Fitting an antibody to a Chryseobacterium helix-turn-helix regulator

The site on this helix-turn-helix transcriptional regulator from Chryseobacterium posed a mixed chemical problem. Hydrophobic helix side chains lay alongside lysines and polar loops, so the antibody Fv had to cover a greasy surface while accommodating charges and exposed backbone. All structures and effects described here came from computational prediction, and none was measured.

Target sequence: MKNAGYIIKKMREDKNISQEELAHELNISQGKLSKIENGRLKPSLYFLVAVFNFFSLTISDLAEFLQNFQI

Starting Fv: VH: EVQLLESGPGLVKPSQTLSLTCTVSGGSISSRGVVWSWIRQHPGKGLEWIGYIFTETLTKYNPSLKSRVAMSVDTSKNQFSLTLSSVTAADTAVYYCARLVFDPSEENIWGQGTLVTVSS VL: DIQMTQSPSSLSASVGDRVTIACRASQSVFNELNWYQQKPGKAPKLLIYAASNLASGVPSRFSGSGSGTDFTLTISSVRPEDFATYFCQQYDDDLLTFGQGTKVDIK

Modelled complex:
Amino acid sequence: MKNAGYIIKKMREDKNISQEELAHELNISQGKLSKIENGRLKPSLYFLVAVFNFFSLTISDLAEFLQNFQI
Amino acid sequence: EVQLLESGPGLVKPSQTLSLTCTVSGGSISSRGVVWSWIRQHPGKGLEWIGYIFTETLTKYNPSLKSRVAMSVDTSKNQFSLTLSSVTAADTAVYYCARLVFDPSEENIWGQGTLVTVSS
Amino acid sequence: DIQMTQSPSSLSASVGDRVTIACRASQSVFNELNWYQQKPGKAPKLLIYAASNLASGVPSRFSGSGSGTDFTLTISSVRPEDFATYFCQQYDDDLLTFGQGTKVDIK
């Protein structure tokens, strides 16, 4: 079963952006991003909104994401 | 310019339900990338987050209050609301509504606060 | 739940003093920590976000540092308008926990 972190990782990798680059752009910890991507930490709503804004995804896309993963 | 204003009774008797409404002006309650939150501050003490609502339906509440609190949005009036049931003197506080943003380059917006006193 | 503990609870300073305020989280919040200033009768105002980034319009005499569990707010040279109460606040999880506050008074 895919988790929220896997989807975030795929979005980042599809754009050829390193964890370091994404963390820097979002003012987030690279360590937190790594743990979220590998399923070791649940993403907060703040984190998800930041990521979705960076990838130019809509609030509708985020709402569907939250519903699918029951976050 | 977005502004928030709390409204509701300033005095509530113990065991009753406290009800507050936050009116949003200069912007939409349906704004993206924000949560609508209630925070309270007990006399002479720090801030306590009560809860927030995102996308008009997703709610998160402070676990210490979860059994007594409910929040809702009324998009037709551009308002969001708080109810806190079974109040005691310990619920006496200044209650703030806030629009919290997830973009650190934008500012959070707070209402001016309203004092609610729980007393016989 | 993540607990945020500030120290000191209060301090006195003279204009021109360097003031430091500590905030400790009960578990790592990474860099997800805000600092707020609150003056009497007013709502809190954001000073620092993401541990070390100055919010828009905030004077450069304010700075933040730290990561993980230990954070510091510094006012390099206190001015009269800086006498206020300061709060740290974590946003690592959805619970948005605040520190108990540090009151900075004029000596």
């Amino acid at each position: 079963m895919k988790n929220a972190g896997y989807i975030i990782k795929k979005m980042r990798e599809d754009k050829n952006i390193s964890q370091e680059e994404l963390a820097h752009e979002l003012n987030i910890s690279q360590g937190k991003l790594s743990k979220i991507e590998n399923g070791r930490l649940k993403p907060s709503l703040y984190f998800l909104v930041a990521v979705f804004n960076f990838f130019s995804l809509t609030i509708s896309d985020l709402a569907e994401f939250l519903q699918n993963f029951q976050i | 310019e977005v502004q928030l204003l709390e409204s509701g009774p300033g005095l509530v008797k113990p065991s009753q339900t406290l009800s507050l409404t936050c009116t949003v002006s200069g912007g939409s309650i349906s704004s993206r990338g924000v949560v609508w939150s209630w925070i309270r501050q007990h006399p002479g003490k720090g801030l306590e987050w009560i809860g927030y609502i995102f996308t008009e339906t997703l709610t998160k509440y402070n676990p210490s209050l979860k059994s007594r609190v409910a929040m809702s949005v009324d998009t037709s009036k551009n308002q969001f609301s708080l109810t806190l049931s079974s109040v005691t003197a310990a619920d006496t506080a200044v209650y703030y509504c806030a629009r919290l943003v997830f973009d650190p380059s934008e500012e959070n917006i707070w209402g001016q606060g309203t004092l609610v006193t729980v007393s016989s | 739940d993540i607990q945020m503990t500030q120290s000191p609870s209060s301090l006195s300073a003279s204009v021109g003093d360097r003031v430091t305020i500590a905030c400790r989280a009960s578990q790592s919040v990474f860099n997800e920590l805000n600092w707020y200033q609150q003056k009497p009768g007013k709502a809190p105002k954001l000073l620092i976000y993401a541990a070390s980034n100055l919010a828009s319009g905030v004077p450069s005499r304010f700075s933040g540092s730290g990561s993980g569990t230990d954070f510091t707010l510094t006012i390099s040279s206190v001015r009269p308008e800086d006498f206020a109460t300061y709060f740290c606040q974590q946003y690592d999880d959805d619970l948005l926990t605040f520190g108990q506050g540090t009151k900075v008074d004029i000596k």

Numbering is sequential along each chain. Binder residues are marked HC (heavy chain) or LC (light chain), and unmarked residues belong to the target. Initially, HC Phe54 and HC Phe102 covered Leu45 and Val49, while the light chain engaged Tyr46, Lys32 and the loop from Asn27 to Ser29. Each step was compared with the parent, the best design up to that point.

The first step combined HC F102E and LC N53Q, and the predicted hold on the target was weaker. HC Phe102 in CDR-H3 had rested against Leu45, Tyr46 and Val49. Glutamate lost Leu45 and reached Ala50, placing a charge in nonpolar surroundings, probably at a desolvation cost. LC Gln53 gave up a faint contact with Asn27. The parent was kept.

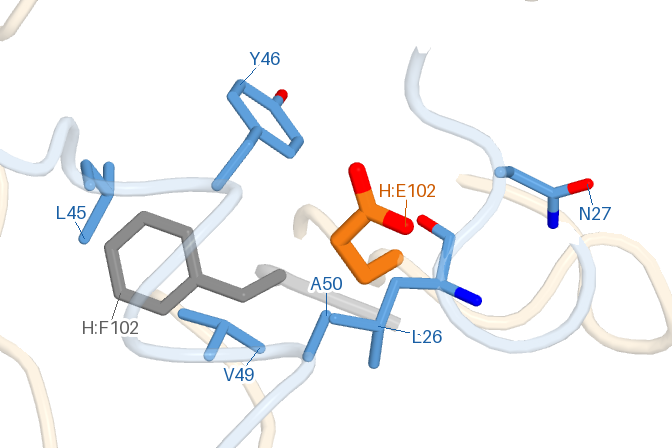
HC F102E near Leu45, Tyr46, Val49 and Ala50, with the old side chain gray, the new one orange and target residues blue. These views use one predicted model apiece and draw its polar contacts as dashes; the discussion ignores those that don't recur across predictions.

For HC R32S with LC E32D, the prediction was better binding. HC Arg32 in CDR-H1 had leaned on Ile59, whereas serine only brushed Asn53. The shorter LC Asp32 kept the salt bridge to Lys32. Removing a bulky cation from beside a hydrophobic residue may have helped, although the contacts showed no obvious gain. Both mutations were carried forward.

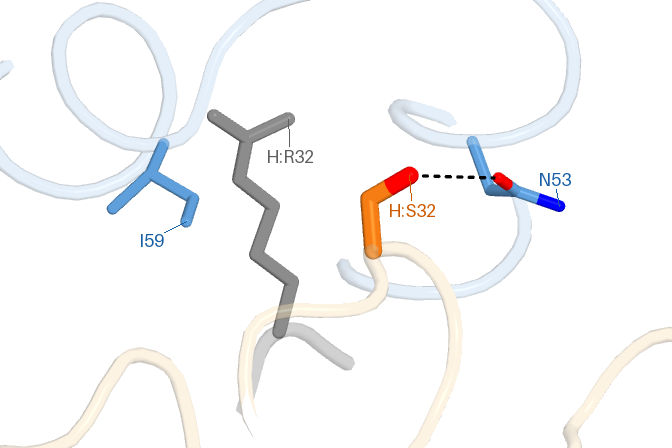
HC R32S with Asn53 and Ile59.

With HC G33Y and LC N53H, the binder was expected to bind more tightly. HC Gly33 had scarcely reached the target. Tyrosine lay against Val49, Thr58, Ile59 and Leu62 and hydrogen-bonded to the backbone from Leu57 to Ile59, a setting suited to a ring with a polar tip. In CDR-L2, LC His53 turned a glancing contact with Asn27 into packing and a hydrogen bond. Either could have contributed, and both entered the parent.

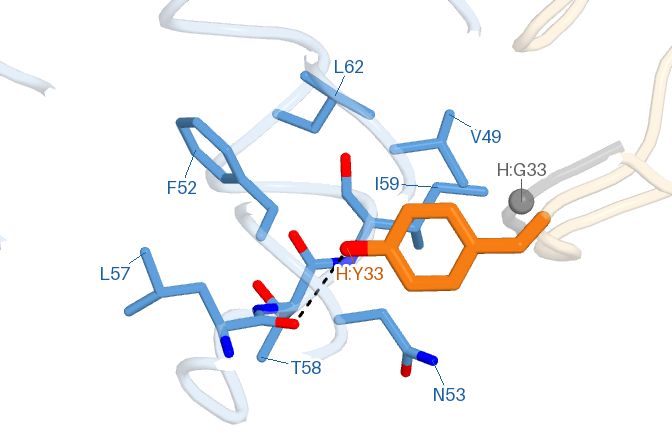
HC G33Y among Val49, Leu57, Thr58, Ile59 and Leu62, with the old binder laid onto the new pose.

With LC D32I and LC D94G, the modelled association deteriorated sharply. LC Asp32 had paired with Lys32, and LC Asp94 in CDR-L3 had touched Ser44 and hydrogen-bonded to the Leu45 backbone. Neither replacement side chain could supply those polar interactions, but the variant could not be placed reliably, so its contacts were unknown. It was discarded.

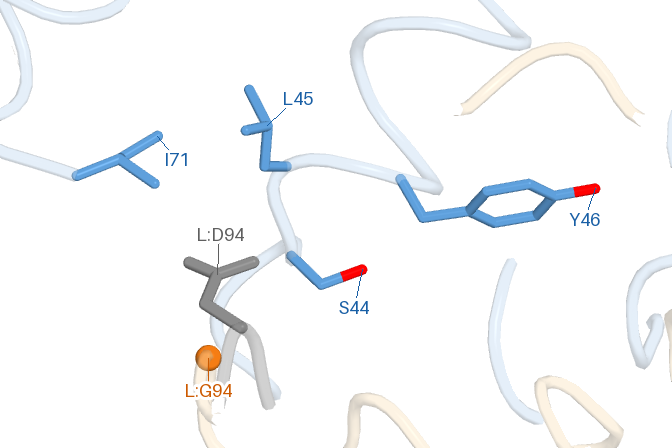
LC D94G near Ser44, Leu45 and Tyr46, with the variant laid onto the parent's pose.

The variant carrying HC V101H and LC D92Y was predicted to bind more tightly than the parent. LC Tyr92 exchanged a salt bridge to Lys32 for packing against that lysine and Leu41. With LC Asp32 still pairing the charge, a ring along the lysine's hydrocarbon stem was plausibly worth more than a second carboxylate. HC position 101 made no lasting contact before or after. Nearby, HC Tyr52 and LC Asp94 gained contacts with Tyr46, while HC Tyr33 lost those with Thr58 and Leu62. This became the parent.

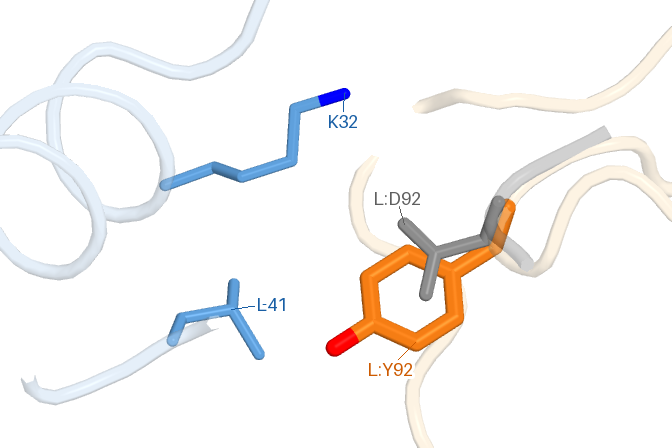
LC D92Y beside Lys32 and Leu41.

In the variant with HC T55L and LC D93T, the computed hold was much weaker. Neither original residue had engaged the target consistently. HC Leu55 now reached Ile59 and Ala63, and LC Thr93 grazed Ser44. However, LC Asp94 lost its packing on Leu45 and its bond to the Tyr46 backbone, suggesting that new contacts at the edge had disturbed better ones. The parent stayed.

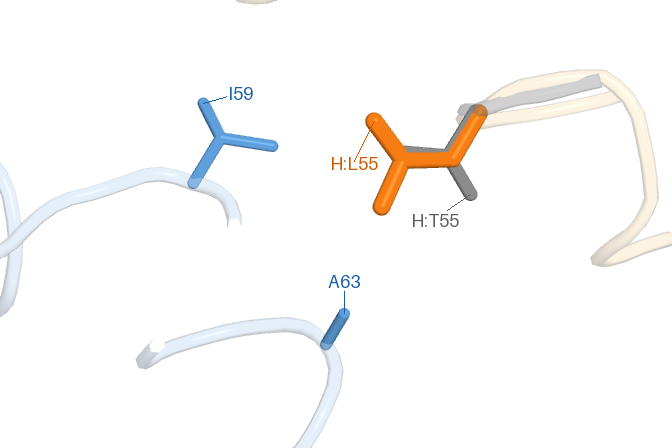
HC T55L with Ile59 and Ala63.

Pairing HC D103I with LC F30D gave a forecast of worse binding. LC Phe30 in CDR-L1 had spanned Ser29, Lys32 and Leu41. Aspartate kept only Lys32 and formed no salt bridge, while neighboring LC Asn31 lost Ile28 and Ser29. HC Ile103 added only a light touch on Asn53. The missing ring seemed the likelier cause, and the pair was dropped.

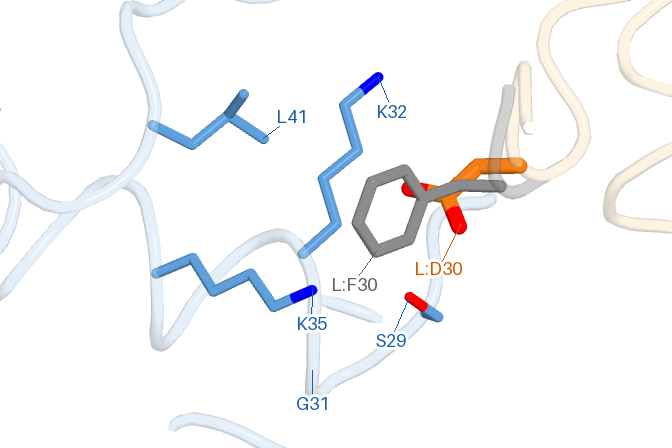
LC F30D near Ser29, Lys32 and Leu41.

With LC Y49F and LC Y91W, the binder was expected to bind far less tightly. Framework position LC 49 only skimmed Asn27 either way. LC Trp91 met Tyr46 as the tyrosine had, but HC Tyr52, LC Asp94 and LC Leu96 all lost contacts with that residue. The larger ring may have crowded a closely fitted cluster. Neither mutation was retained.

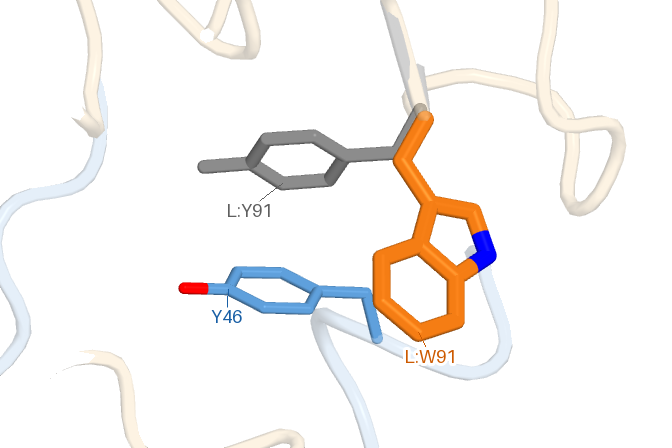
LC Y91W beside Tyr46.

After LC D94T and LC L96M, the predicted association deteriorated greatly. LC Asp94 had accepted hydrogen bonds from the backbone of Leu45 and Tyr46, whereas threonine hardly reached Leu45. LC Met96 largely lost the leucine's packing on Tyr46. Two supports for the same stretch of helix had gone together, so their shares could not be separated. The parent was unchanged.

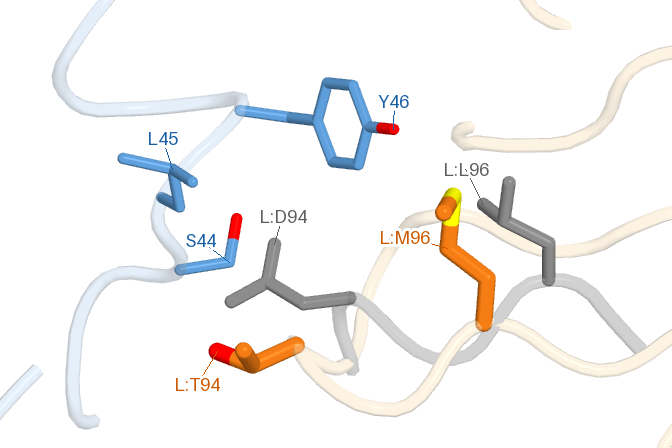
LC D94T and LC L96M with Ser44, Leu45 and Tyr46.

The HC Y33D and LC Y91P variant was modelled to bind much less tightly than the parent. HC Asp33 kept none of the tyrosine's contacts with Val49, Asn53, Leu57 and Ile59. LC Pro91 still met Tyr46, but LC Asp94 lost its bond there, perhaps because proline reshaped the loop. The variant was set aside.

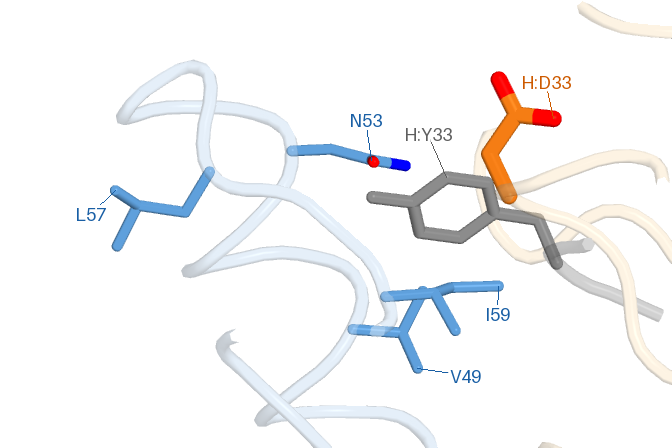
HC Y33D near Val49, Asn53, Leu57 and Ile59.

With LC F30D and LC H53N, the predicted hold was weaker. LC Asp30 again abandoned Ser29 and Leu41, and LC Asn31 again slipped from Ile28 and Ser29. Restoring LC Asn53 also removed the histidine's hydrogen bond to Asn27. Both changes apparently loosened the grip on this loop, and neither was kept.

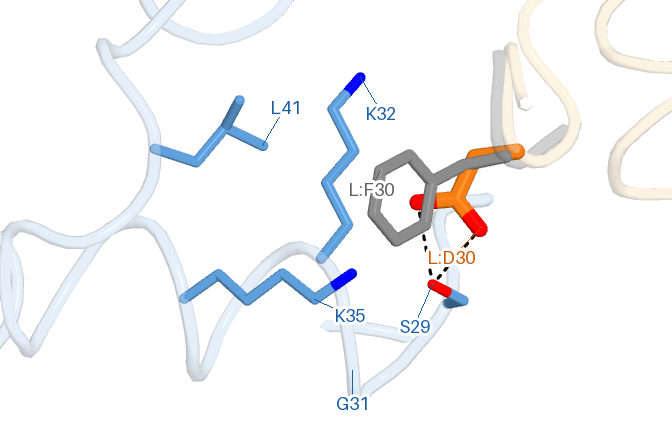
LC F30D with Ser29, Gly31, Lys32 and Leu41.

For LC D32Y with LC D94S, the computed verdict was far worse binding. The carboxylates serving Lys32 and the backbone of Leu45 and Tyr46 were again removed together, and again no dependable pose emerged. Hydroxyl groups appeared inadequate at one or both positions. The parent remained.

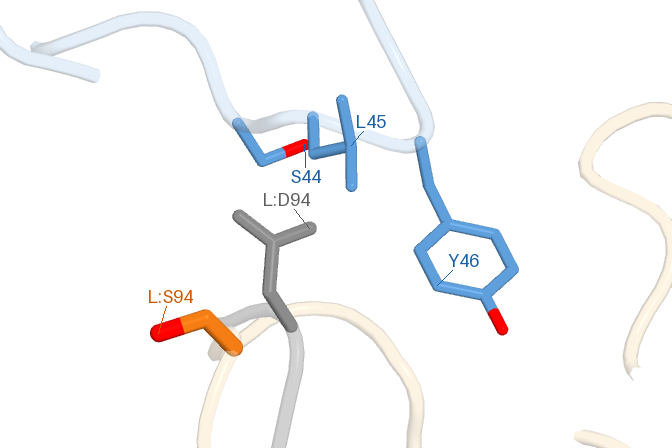
LC D94S near Ser44, Leu45 and Tyr46, with the variant laid onto the parent's pose.

With HC S32G and LC N31W, the binder was expected to bind much less tightly. HC Ser32 had by now settled against Ile59, which glycine hardly touched. LC Asn31 had packed against Ile28 and hydrogen-bonded to the backbone of Asn27 and Ser29, while tryptophan merely rested on Ser29. The indole may have been too bulky, or glycine may have loosened CDR-H1. Both were rejected.

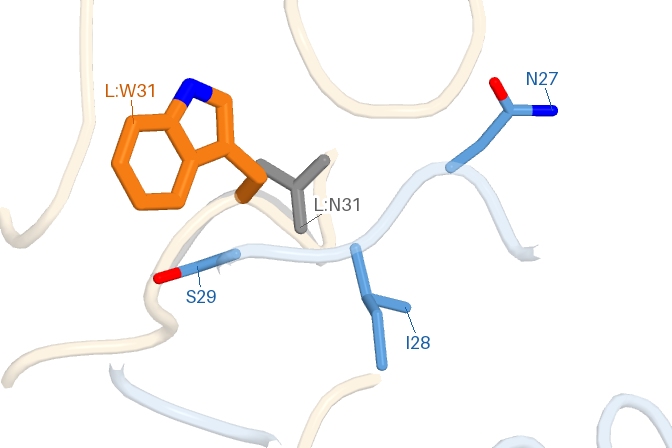
LC N31W beside Asn27, Ile28 and Ser29.

With LC A50R and LC L96F, the modelled association fell away steeply. LC Ala50 had only grazed Asn27. Arginine packed against it and bonded to the Leu26 backbone, but LC Asn31 lost Ile28 and Ser29. LC Phe96 still contacted Tyr46, while HC Tyr52 no longer did. Each larger side chain may have displaced a neighbor, and the parent stood.

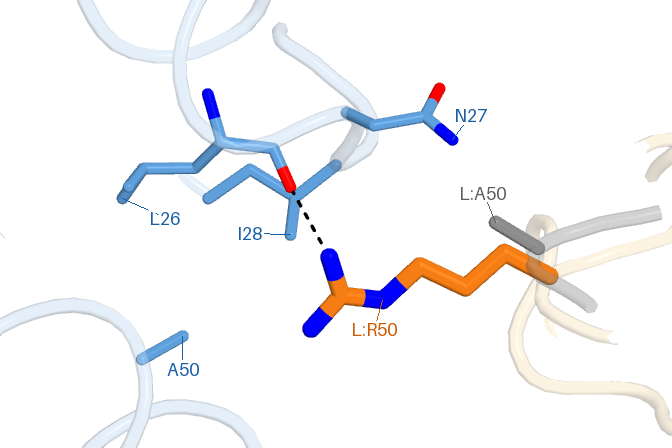
LC A50R with Leu26, Asn27 and Ile28.

The variant with HC Y33L and LC F30D was predicted to bind less tightly than the parent. HC Leu33 made only slight contact with Val49, Asn53 and Ile59 and had no hydroxyl for the Leu57 backbone. LC Asp30 gained a hydrogen bond to Ser29 but lost Leu41. Since LC F30D had accompanied similar declines before, the leucine's own cost was uncertain. Neither was adopted.

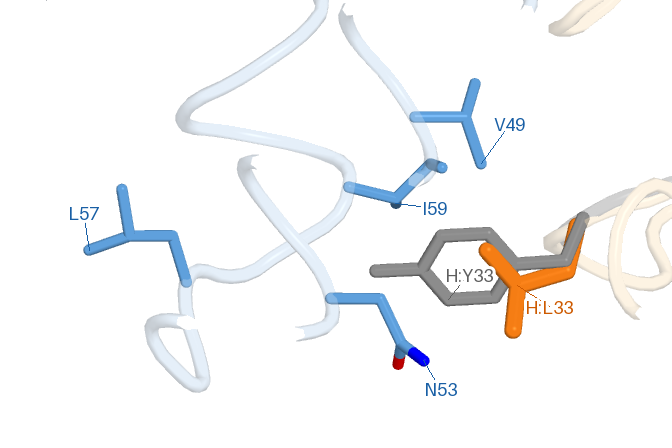
HC Y33L near Val49, Asn53, Leu57 and Ile59.

In the variant with HC F102M and LC N31M, the predicted hold was essentially unchanged. HC Met102 preserved the packing on Leu45, Tyr46 and Val49, suggesting that nonpolar bulk mattered more than aromaticity. LC Met31 lost both backbone hydrogen bonds but lay against Ile28 and Ser29. Those bonds therefore seemed replaceable, although a new one from HC Asp103 to Asn53 may have compensated. The parent was retained.

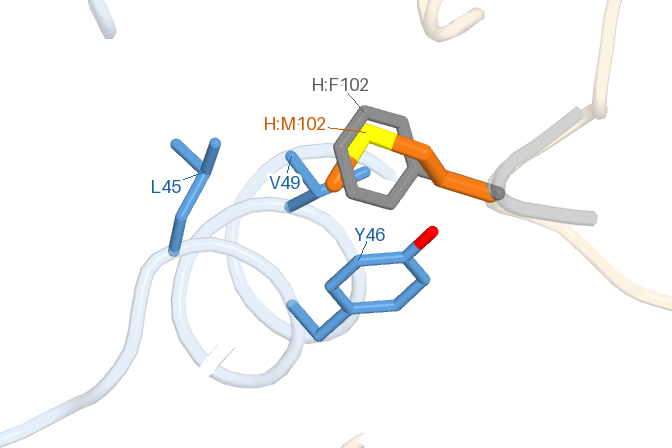
HC F102M with Leu45, Tyr46 and Val49.

The best design was thus the one from the fifth step, carrying HC R32S, G33Y and V101H with LC E32D, N53H and D92Y. Its interface was modelled with confidence, and its predicted binding was far better than that of the starting Fv.

Final Fv: VH: EVQLLESGPGLVKPSQTLSLTCTVSGGSISSSYVVWSWIRQHPGKGLEWIGYIFTETLTKYNPSLKSRVAMSVDTSKNQFSLTLSSVTAADTAVYYCARLHFDPSEENIWGQGTLVTVSS VL: DIQMTQSPSSLSASVGDRVTIACRASQSVFNDLNWYQQKPGKAPKLLIYAASHLASGVPSRFSGSGSGTDFTLTISSVRPEDFATYFCQQYYDDLLTFGQGTKVDIK

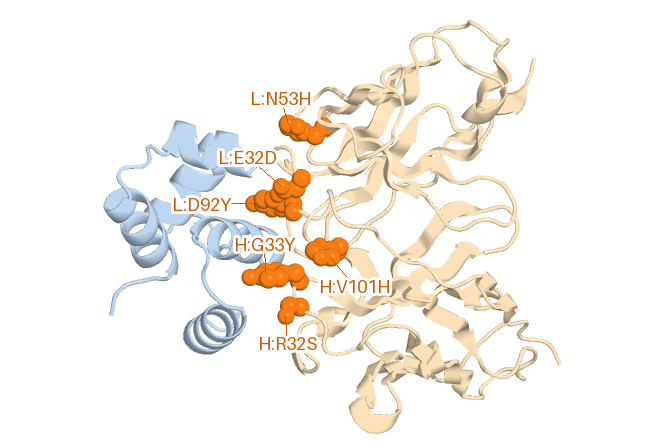
The final complex, with the target pale blue, the binder pale orange and side chains that differ from the start as orange spheres.

Because mutations came in pairs, the preferences of individual positions remained inferences. The predictions favored nonpolar cover for Leu45 and Val49, from HC Phe54 and either phenylalanine or methionine at HC 102, with HC Tyr33 reaching Ile59 and the Leu57 backbone beside a small HC Ser32. Around Tyr46 they favored the close fit of HC Tyr52, LC Tyr91 and LC Leu96, with LC Asp94 bonding to the backbone. Lys32 was best served by one carboxylate, LC Asp32, and the rings of LC Phe30 and LC Tyr92, which also covered Leu41. The Asn27 loop suited LC His53 and either asparagine or methionine at LC 31. The predictions disfavored acids in place of the packing rings, larger rings around Tyr46, loss of LC Asp94 alone with its neighbors' support or together with LC Asp32, and added bulk that gained peripheral contacts at the expense of established ones.